The starting design is a nanobody set against a bacterial DUF6883 domain-containing protein.

Target sequence: MILPRSAEAVIDLTKLCDYCLNSEHPRGKHKARVFESSIGMTADHAEELSALILDGIRLGECYAGVEDMYGIRYFVDFTLHFREAAAEIRTAWIVRKSEGFPRLTTCYLK

Starting nanobody: DVQLQASGGGSVQAGGSLRLSCVASQNIFSKYASGWYRQVPGSQRERVALIGRKSINYAGSVEGRFTISRDNAKNSIYLQMNNLKPEDSAVYYCRAVGEREYWGQGTQVTVSS

Modelled complex:
């Protein structure tokens, strides 16, 4: 399936640069270090990662996750190409009932 | 709201060059990831080039032939397209990505053999 309303997806850039790509983050550091070691991507590339994620979710395989009081969660996996490297990325999303569009919660290389 | 205007398309023989321009209604290119995409009728838009604060990424099919650049004083990005091939024929769109994405209207590039 395709992520519902993927063309309206929202990515908070600070989620990428301060968490997903932040090798010093207490909870995210291991994921961030994999981005650097696998494809050379760091927090300096957060804007580029945002654009690449928005491209990838338009065609990527979407998996519905758990529904809770906040909304429905989804994963979208796709091949992320950066410079001369490629890796499989998992992106995690929430579609809140009050919002209706996908909002990125996290991402990491598989 | 942010508006993007792309221009500079046209017809050219294979091997020729074109330079596309995209101007924004606001000063956004200093902080937003930006780029050029292209679309042939019946296909999805494909990424051609992206420019961020510290990096540039090209599609493999255009690397070495196309150059993206940015001029923050003019609120503009550019795509210099050299050694053009017939498969480069498409409508070219500029894009800027903050929390959401913004698209310019397209400019047609036609490359004849």
């Amino acid at each position: 399936m395709i992520l519902p309303r993927s063309a309206e997806a929202v990515i908070d850039l600070t989620k990428l640069c301060d968490y997903c790509l932040n090798s010093e983050h207490p909870r995210g550091k291991h994921k961030a270090r994999v981005f650097e070691s696998s494809i050379g991507m760091t927090a300096d590339h957060a804007e580029e990662l945002s654009a690449l994620i928005l491209d990838g979710i338009r065609l990527g395989e979407c998996y519905a996750g758990v529904e809770d009081m906040y909304g429905i969660r989804y994963f979208v996996d796709f091949t992320l190409h950066f410079r001369e490297a490629a890796a499989e990325i998992r992106t995690a999303w929430i579609v809140r009932k009050s919002e209706g569009f996908p909002r990125l919660t996290t991402c990491y290389l598989k | 709201d942010v508006q993007l205007q792309a221009s500079g398309g046209g017809s050219v023989q294979a091997g020729g060059s074109l330079r596309l321009s995209c101007v924004a209604s606001q000063n956004i290119f200093s902080k937003y990831a930006s780029g050029w995409y292209r679309q042939v009728p019946g296909s999805q838009r494909e990424r051609v080039a992206l420019i961020g604060r510290k990096s540039i990424n090209y599609a493999g099919s255009v690397e070495g032939r196309f150059t993206i650049s940015r001029d923050n004083a003019k609120n503009s990005i550019y795509l210099q397209m050299n050694n053009l091939k017939p498969e480069d024929s498409a409508v070219y769109y500029c894009r800027a990505v903050g929390e959401r994405e913004y698209w310019g209207q397209g400019t047609q590039v036609t490359v004849s053999s």

Residues are numbered sequentially along each chain, without an antibody numbering scheme. All structures and outcomes here come from computation, not from experiment.

The nanobody lies along an acid-rich helical face. Its CDR2 residues R53 and K54 form salt bridges with target E47 and D44, while L50 rests against target E48, A51 and L52. Binder Y37, R47 and R95 converge on target D55, and CDR3 reaches the target loop around V10. Each round alters the working design, the best so far, which is initially the starting nanobody.

## Round 1

Problem: Binder A33 sits against target E47, V97 against target A51, and E101 grazes target A7, L54 and R58. In which direction does A33T+V97F+E101D move predicted binding?

Solution: Sharply downward. No reliable pose emerges. Larger side chains at 33 and 97 may crowd the helix, though no single change can be blamed.

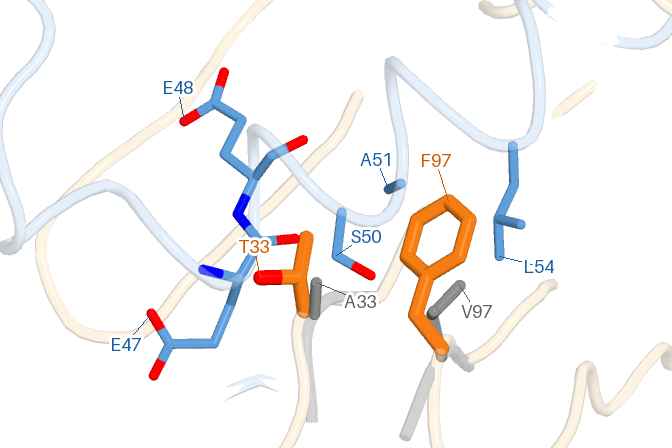
V97F and A33T, overlaid on the earlier pose near target E47, A51 and L54, with old side chains gray, new ones orange and target residues blue. Dashes in these pictures mark polar contacts in a single prediction; the discussion ignores those that don't recur across predictions.

## Round 2

Problem: Binder G52 has no steady contact, and S55 hydrogen-bonds to target E48. Binder E99 touches target V10, shares a backbone hydrogen bond with I11 and lies near the like-charged D12. How would G52T+S55H+E99L change the interaction?

Solution: It is predicted to strengthen it, and becomes the working design. T52 packs against target E47 and E48, and both T52 and H55 hydrogen-bond to E48. H55 also covers target D44 and H45. L99 keeps the V10 contact but loses the backbone bond. Fuller packing and less charge repulsion may both contribute.

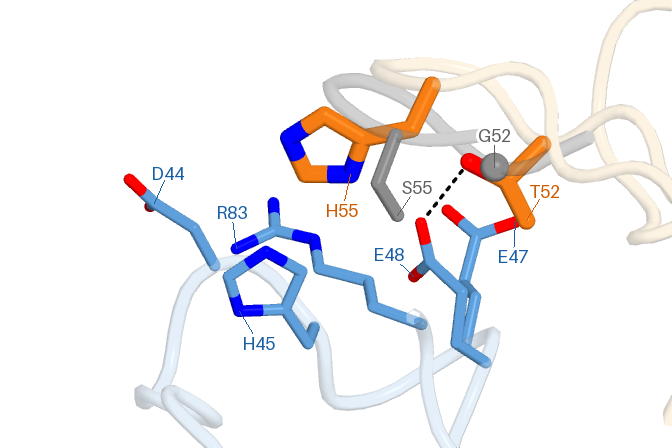
S55H and G52T beside target D44, H45, E47 and E48.

## Round 3

Problem: Binder K31 brushes target E47, and L50 rests on target E48 and A51. Is K31H+L50H an upgrade?

Solution: No, a large predicted downgrade, with no dependable pose. A polar ring may fit poorly where leucine meets the small, nonpolar A51, although K31H could also matter.

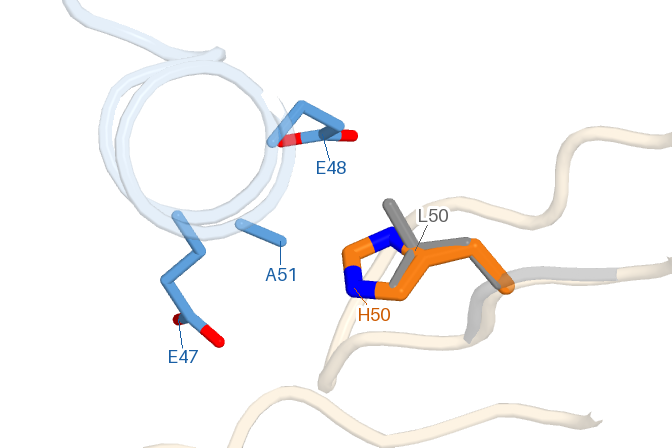
L50H, overlaid on the earlier pose near target E47, E48 and A51.

## Round 4

Problem: Binder H55 covers target D44, H45 and E48, hydrogen-bonding to the last, while L99 touches target V10. Is H55S+L99S a gain, a loss or neutral?

Solution: A large predicted loss. The complex cannot be modelled with confidence. Both side chains shrink, which probably removes packing at two separate parts of the interface.

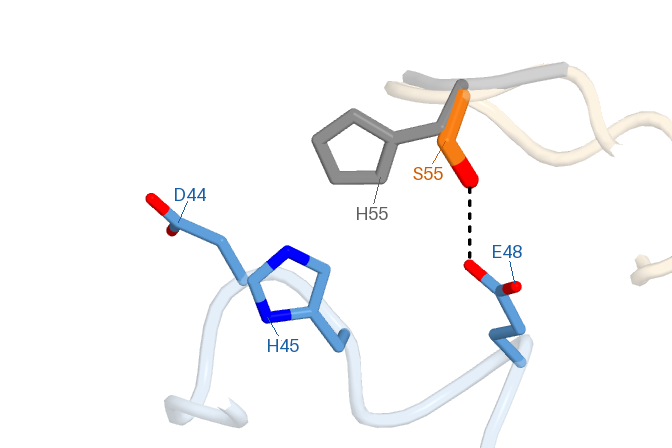
H55S beside target D44, H45 and E48.

## Round 5

Problem: Binder N57 now only skims target E48 and F82. Is it true that N57M would leave binding unaffected?

Solution: No, predicted binding rises, and N57M joins the working design. Methionine packs against both residues. Its longer, flexible, nonpolar side chain likely suits the aromatic ring of F82 and the carbon stem of E48.

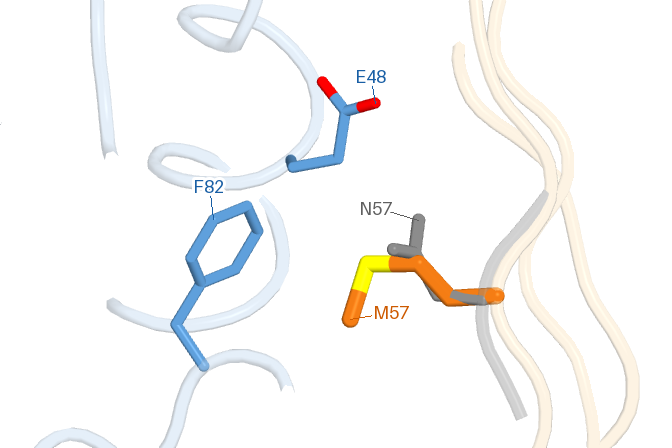
N57M beside target E48 and F82.

## Round 6

Problem: Binder Y32 grazes target E47, and E101 now forms a salt bridge with target R58. Which way does Y32R+E101Q shift predicted binding?

Solution: Upward, and both changes are kept. Q101 gives up the salt bridge but hydrogen-bonds to the backbone of target A7 and packs against L54. An amide can donate a hydrogen bond where a carboxylate cannot, which may explain the gain. R32 remains marginal, but its share is not separated out.

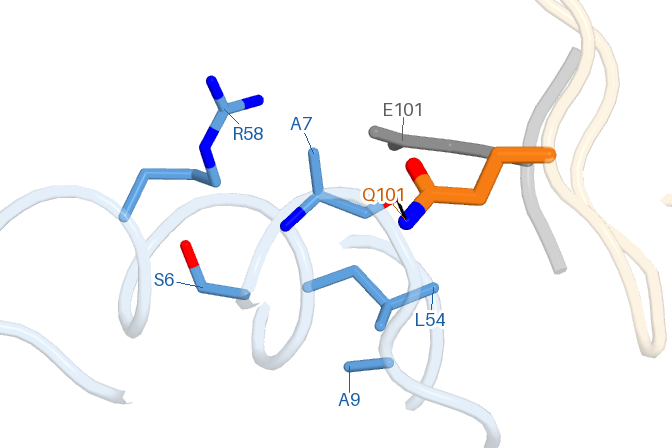
E101Q among target A7, L54 and R58.

## Round 7

Problem: Binder R53 holds target E47 through packing, a salt bridge and a backbone hydrogen bond. Binder R95 pairs with target D55, and L99 touches target V10. What would R53Y+R95M+L99Y do to the interaction?

Solution: It is predicted to weaken it greatly. Y53 keeps only the backbone bond, and M95 has no steady contact. Y99 adds contacts with target F101 and R103, and binder V97 and Q101 pick up target L54 and D55 respectively. These apparently cannot offset two lost salt bridges.

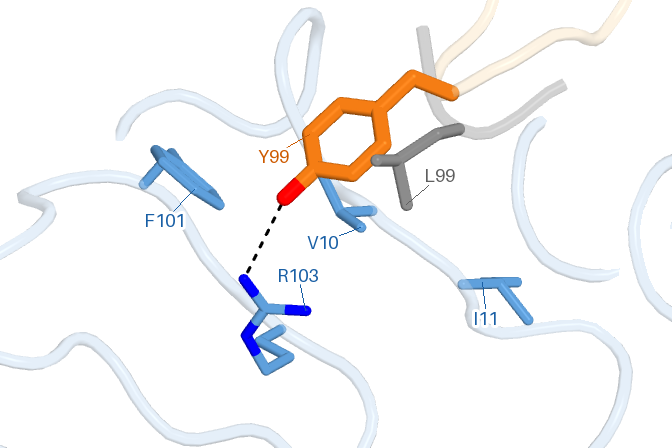
L99Y among target V10, F101 and R103.

## Round 8

Problem: Binder T52 packs against target E47 and E48 and hydrogen-bonds to E48, while L99 rests on target V10. Is T52G+L99E an upgrade?

Solution: No, a steep predicted downgrade. Both restored residues make only glancing contact. Hydrogen bonds from binder A33 to target E47 and from binder H55 to target E48 also vanish, suggesting that one or both positions help seat their neighbours.

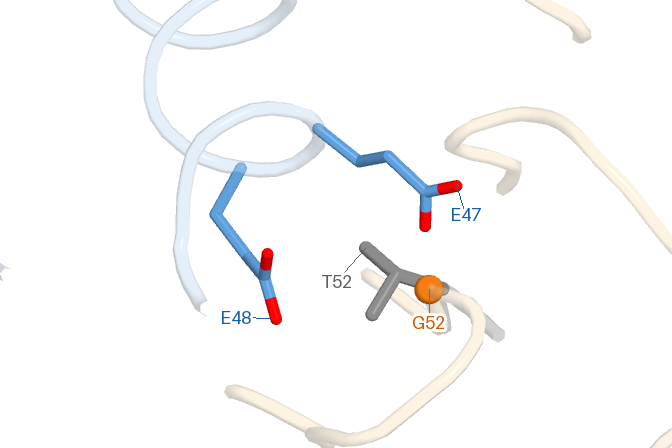
T52G beside target E47 and E48.

## Round 9

Problem: Binder R53 packs against target E47, with a salt bridge and a backbone hydrogen bond. Does R53H count as gain, loss or neutral?

Solution: A predicted loss. H53 still touches and hydrogen-bonds to E47, but the salt bridge is gone. Histidine is shorter and mostly uncharged, so this single change suggests that arginine's charge and reach matter.

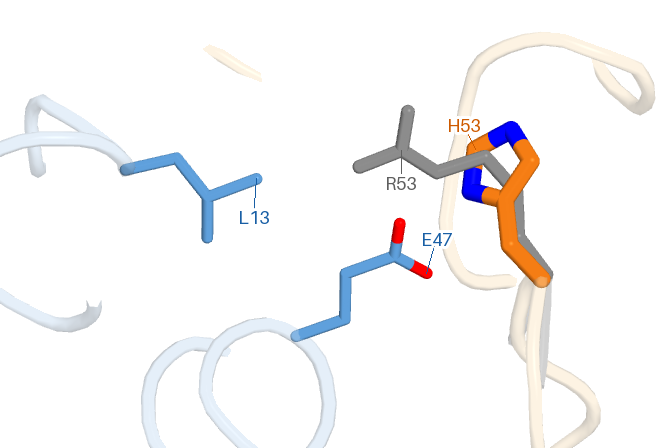
R53H near target L13 and E47.

## Round 10

Problem: Binder L50 lies on target E48 and A51, T52 engages target E47 and E48, and L99 meets target V10. Would L50R+T52V+L99V leave binding unaffected?

Solution: No, predicted binding drops steeply, and no trustworthy pose remains. Valine lacks threonine's hydroxyl and leucine's reach, while arginine may be too long for position 50. Any of these could be responsible.

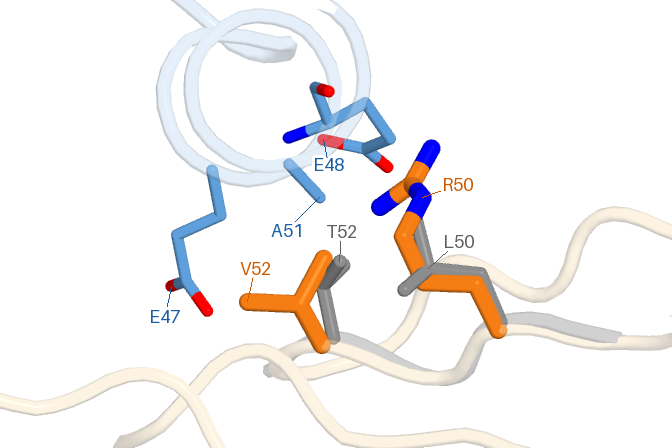
L50R and T52V, overlaid on the earlier pose near target E47, E48 and A51.

## Round 11

Problem: Binder T52 hydrogen-bonds to target E48, and R95 forms a salt bridge with target D55. In which direction does T52I+R95H take predicted binding?

Solution: Far downward, without a credible pose. Isoleucine has no hydroxyl and histidine little charge, so two polar anchors are probably lost together.

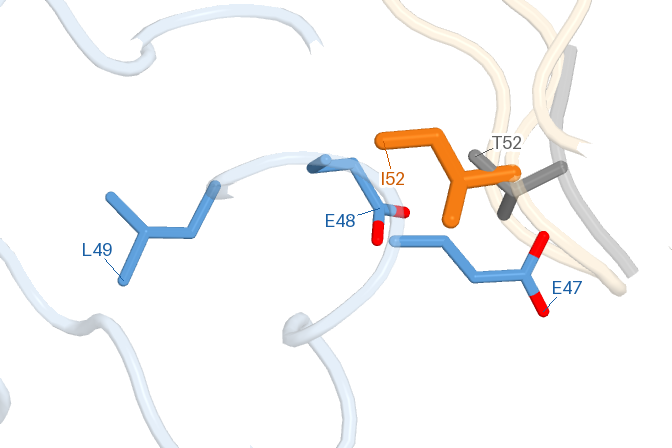
T52I, overlaid on the earlier pose near target E47, E48 and L49.

## Round 12

Problem: Binder Q101 hydrogen-bonds to the backbone of target A7 and leans on L54. How would Q101S affect the interaction?

Solution: It is expected to weaken it. S101 makes no lasting contact, and binder R53 loses its backbone bond with target E47. Serine can donate a hydrogen bond but is probably too short here.

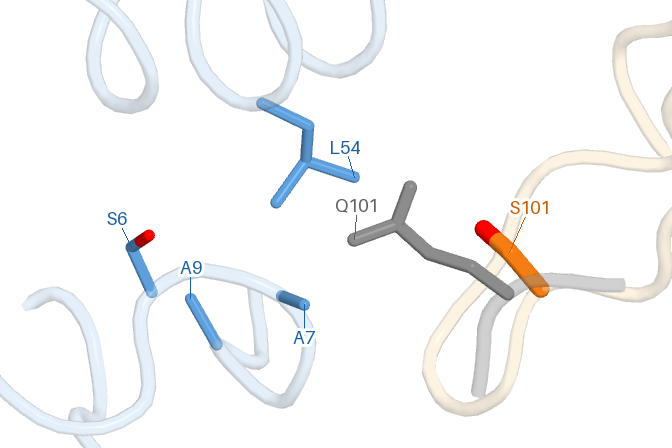
Q101S near target A7, A9 and L54.

## Round 13

Problem: Binder T52 engages target E47 and E48, while R53 and R95 form salt bridges with target E47 and D55. Is T52G+R53K+R95N an upgrade?

Solution: No, a major predicted downgrade. G52 hardly reaches the target, N95 has no steady partner, and binder A33 and H55 lose hydrogen bonds. K53 keeps the packing and backbone bond but forms no salt bridge, hinting that positive charge alone may not suffice.

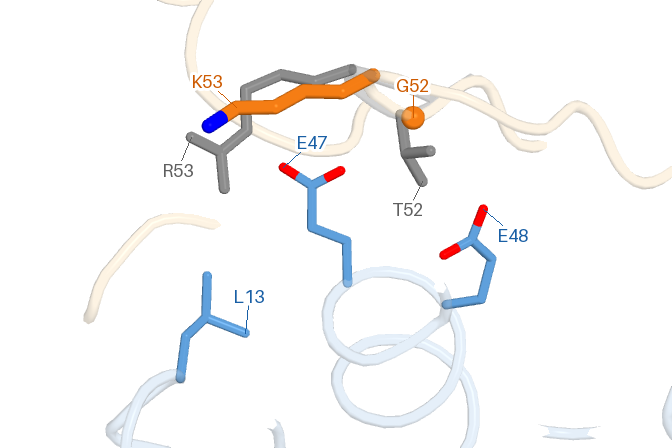
R53K and T52G near target L13, E47 and E48.

## Round 14

Problem: Binder T52, H55 and M57 surround target E48, with H55 also reaching target D44 and H45, and M57 target F82. Is T52G+H55S+M57N a gain, a loss or neutral?

Solution: A heavy predicted loss. S55 still hydrogen-bonds to E48, but G52 and N57 only brush the surface. Binder R47 loses its salt bridge with target D55, A33 and R53 lose backbone bonds with target E47, and binder E63 nears the like-charged target E84. Thinning CDR2 seems to unsettle the wider interface.

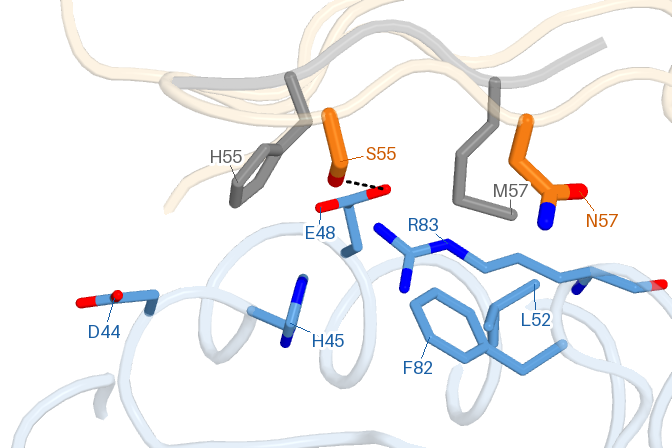
H55S and M57N near target D44, H45, E48 and F82.

## Round 15

Problem: Binder R53 pairs with target E47, and R95 with target D55. Is it true that R53P+R95T would leave binding unaffected?

Solution: No, modelled binding falls sharply. P53, with neither charge nor a backbone NH, scarcely touches E47, and T95 has no steady contact. Binder R32 takes up a salt bridge with E47 and V97 meets target L54, but these seem inadequate replacements.

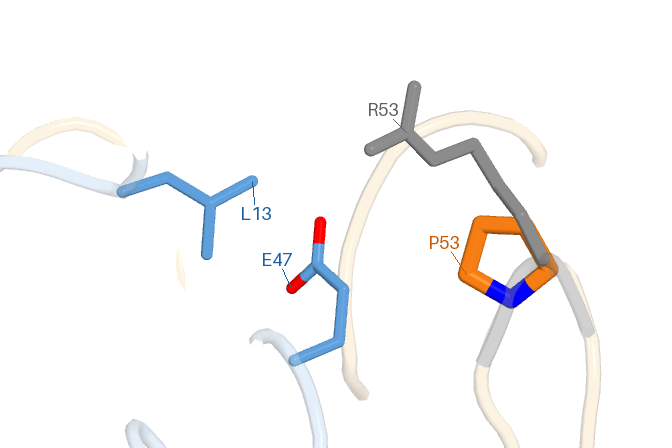
R53P near target L13 and E47.

## Round 16

Problem: Binder R95 pairs with target D55, and V97 skims target S50, A51 and L54. Which way does R95D+V97P move predicted binding?

Solution: Downward. D95 makes no steady contact, and binder Q101 slips off target L54. The lost salt bridge is a likely cause. New contacts may soften the fall: P97 with target A51, and binder R47, H55 and R100 with target D55, D44 and E8 respectively.

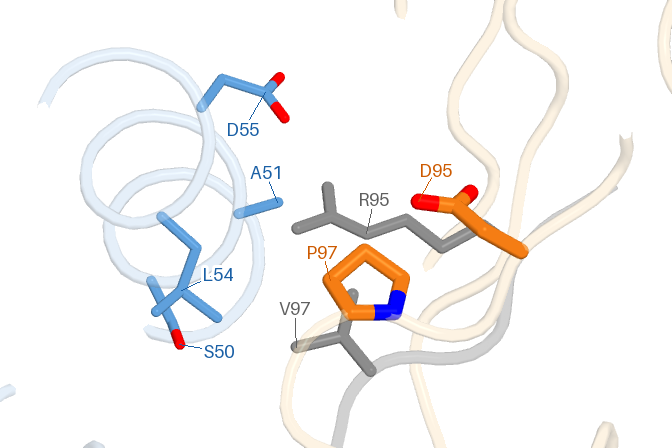
V97P and R95D near target A51, L54 and D55.

## Round 17

Problem: Binder L50 fits against target E48 and A51. How would L50Y change the interaction?

Solution: It is predicted to weaken it severely, leaving no reliable pose. Here position 50 changes alone. Together with the histidine and arginine variants, this suggests a snug site that disfavors bulkier or more polar side chains.

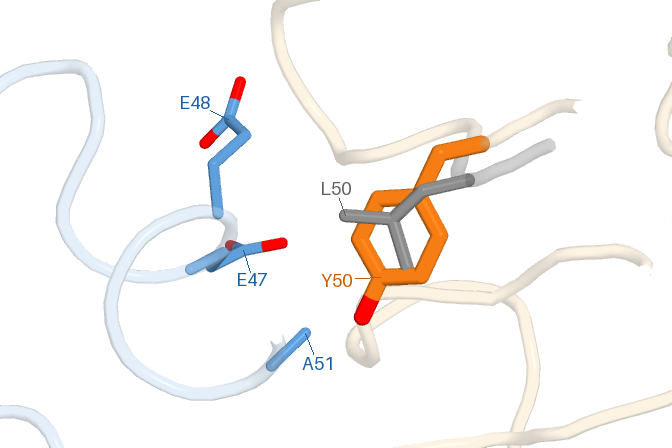
L50Y, overlaid on the earlier pose near target E47, E48 and A51.

## Round 18

Problem: Binder R32 grazes target E47, and G98 has no steady contact. Is R32S+G98D an upgrade?

Solution: Yes, a predicted upgrade, and both changes enter the working design. S32 only brushes target E47, and D98 target I11, so their own contacts explain little. Nearby, binder R95 and L99 gain hydrogen bonds to the backbones of target A51 and I11, and V97 packs against target L54. CDR3 may be settling into a better position.

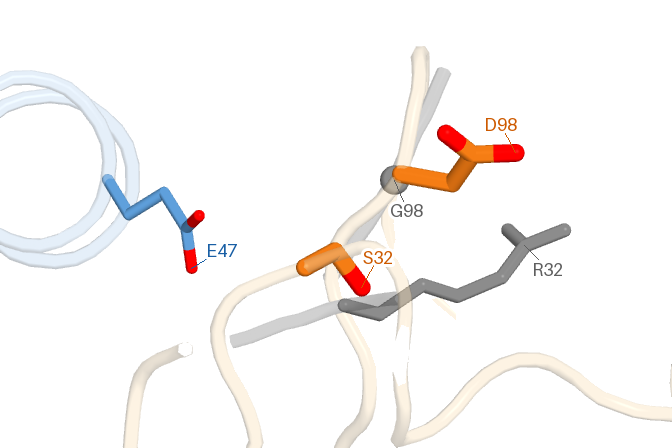
R32S and G98D, with target E47.

## Round 19

Problem: Binder S32 and D98 lightly touch target E47 and I11 respectively, while M57 packs against target E48 and F82. Is S32N+M57A+D98M a gain, a loss or neutral?

Solution: A large predicted loss. N32 and M98 stay marginal, and A57 loses F82 and scarcely reaches E48. Binder A33, T52 and H55 all lose hydrogen bonds. Removing methionine is a plausible cause given round 5, though the other changes may contribute.

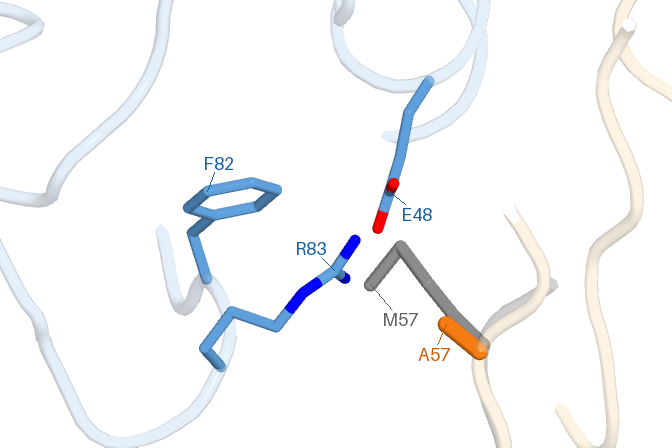
M57A near target E48, F82 and R83.

## What the target wants

The best design overall comes from round 18 and carries Y32S+G52T+S55H+N57M+G98D+E99L+E101Q. It is predicted to bind far better than the start, with a confidently modelled interface.

Final nanobody: DVQLQASGGGSVQAGGSLRLSCVASQNIFSKSASGWYRQVPGSQRERVALITRKHIMYAGSVEGRFTISRDNAKNSIYLQMNNLKPEDSAVYYCRAVDLRQYWGQGTQVTVSS

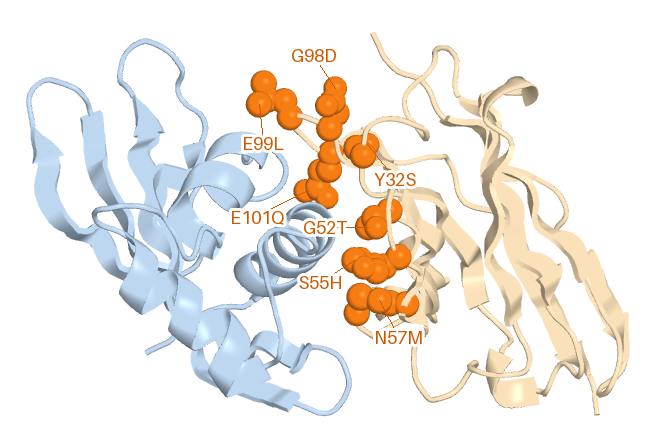
The final complex, with the target pale blue, the binder pale orange and side chains that differ from the start as orange spheres.

The predictions favor positive side chains facing the target's acids: binder R53 at E47, K54 at D44, and R47 and R95, helped by Y37, at D55. Around target E48 they favor hydrogen bonding combined with packing, from binder T52 and H55, with M57 extending to target F82. Nonpolar contacts come from binder L50 at target A51, V97 at target L54 and L99 at target V10, while binder Q101 has the length to reach the backbone of target A7. Binder S32 and D98 seem to help indirectly as a pair.

Single changes give the clearest guidance, favoring leucine over tyrosine at binder position 50, arginine over histidine at 53, methionine over asparagine at 57 and glutamine over serine at 101. Combined changes also argue, less directly, against replacing R95, removing the hydroxyl at 52, shrinking 55 or 99, or placing an acid at 99 beside target D12.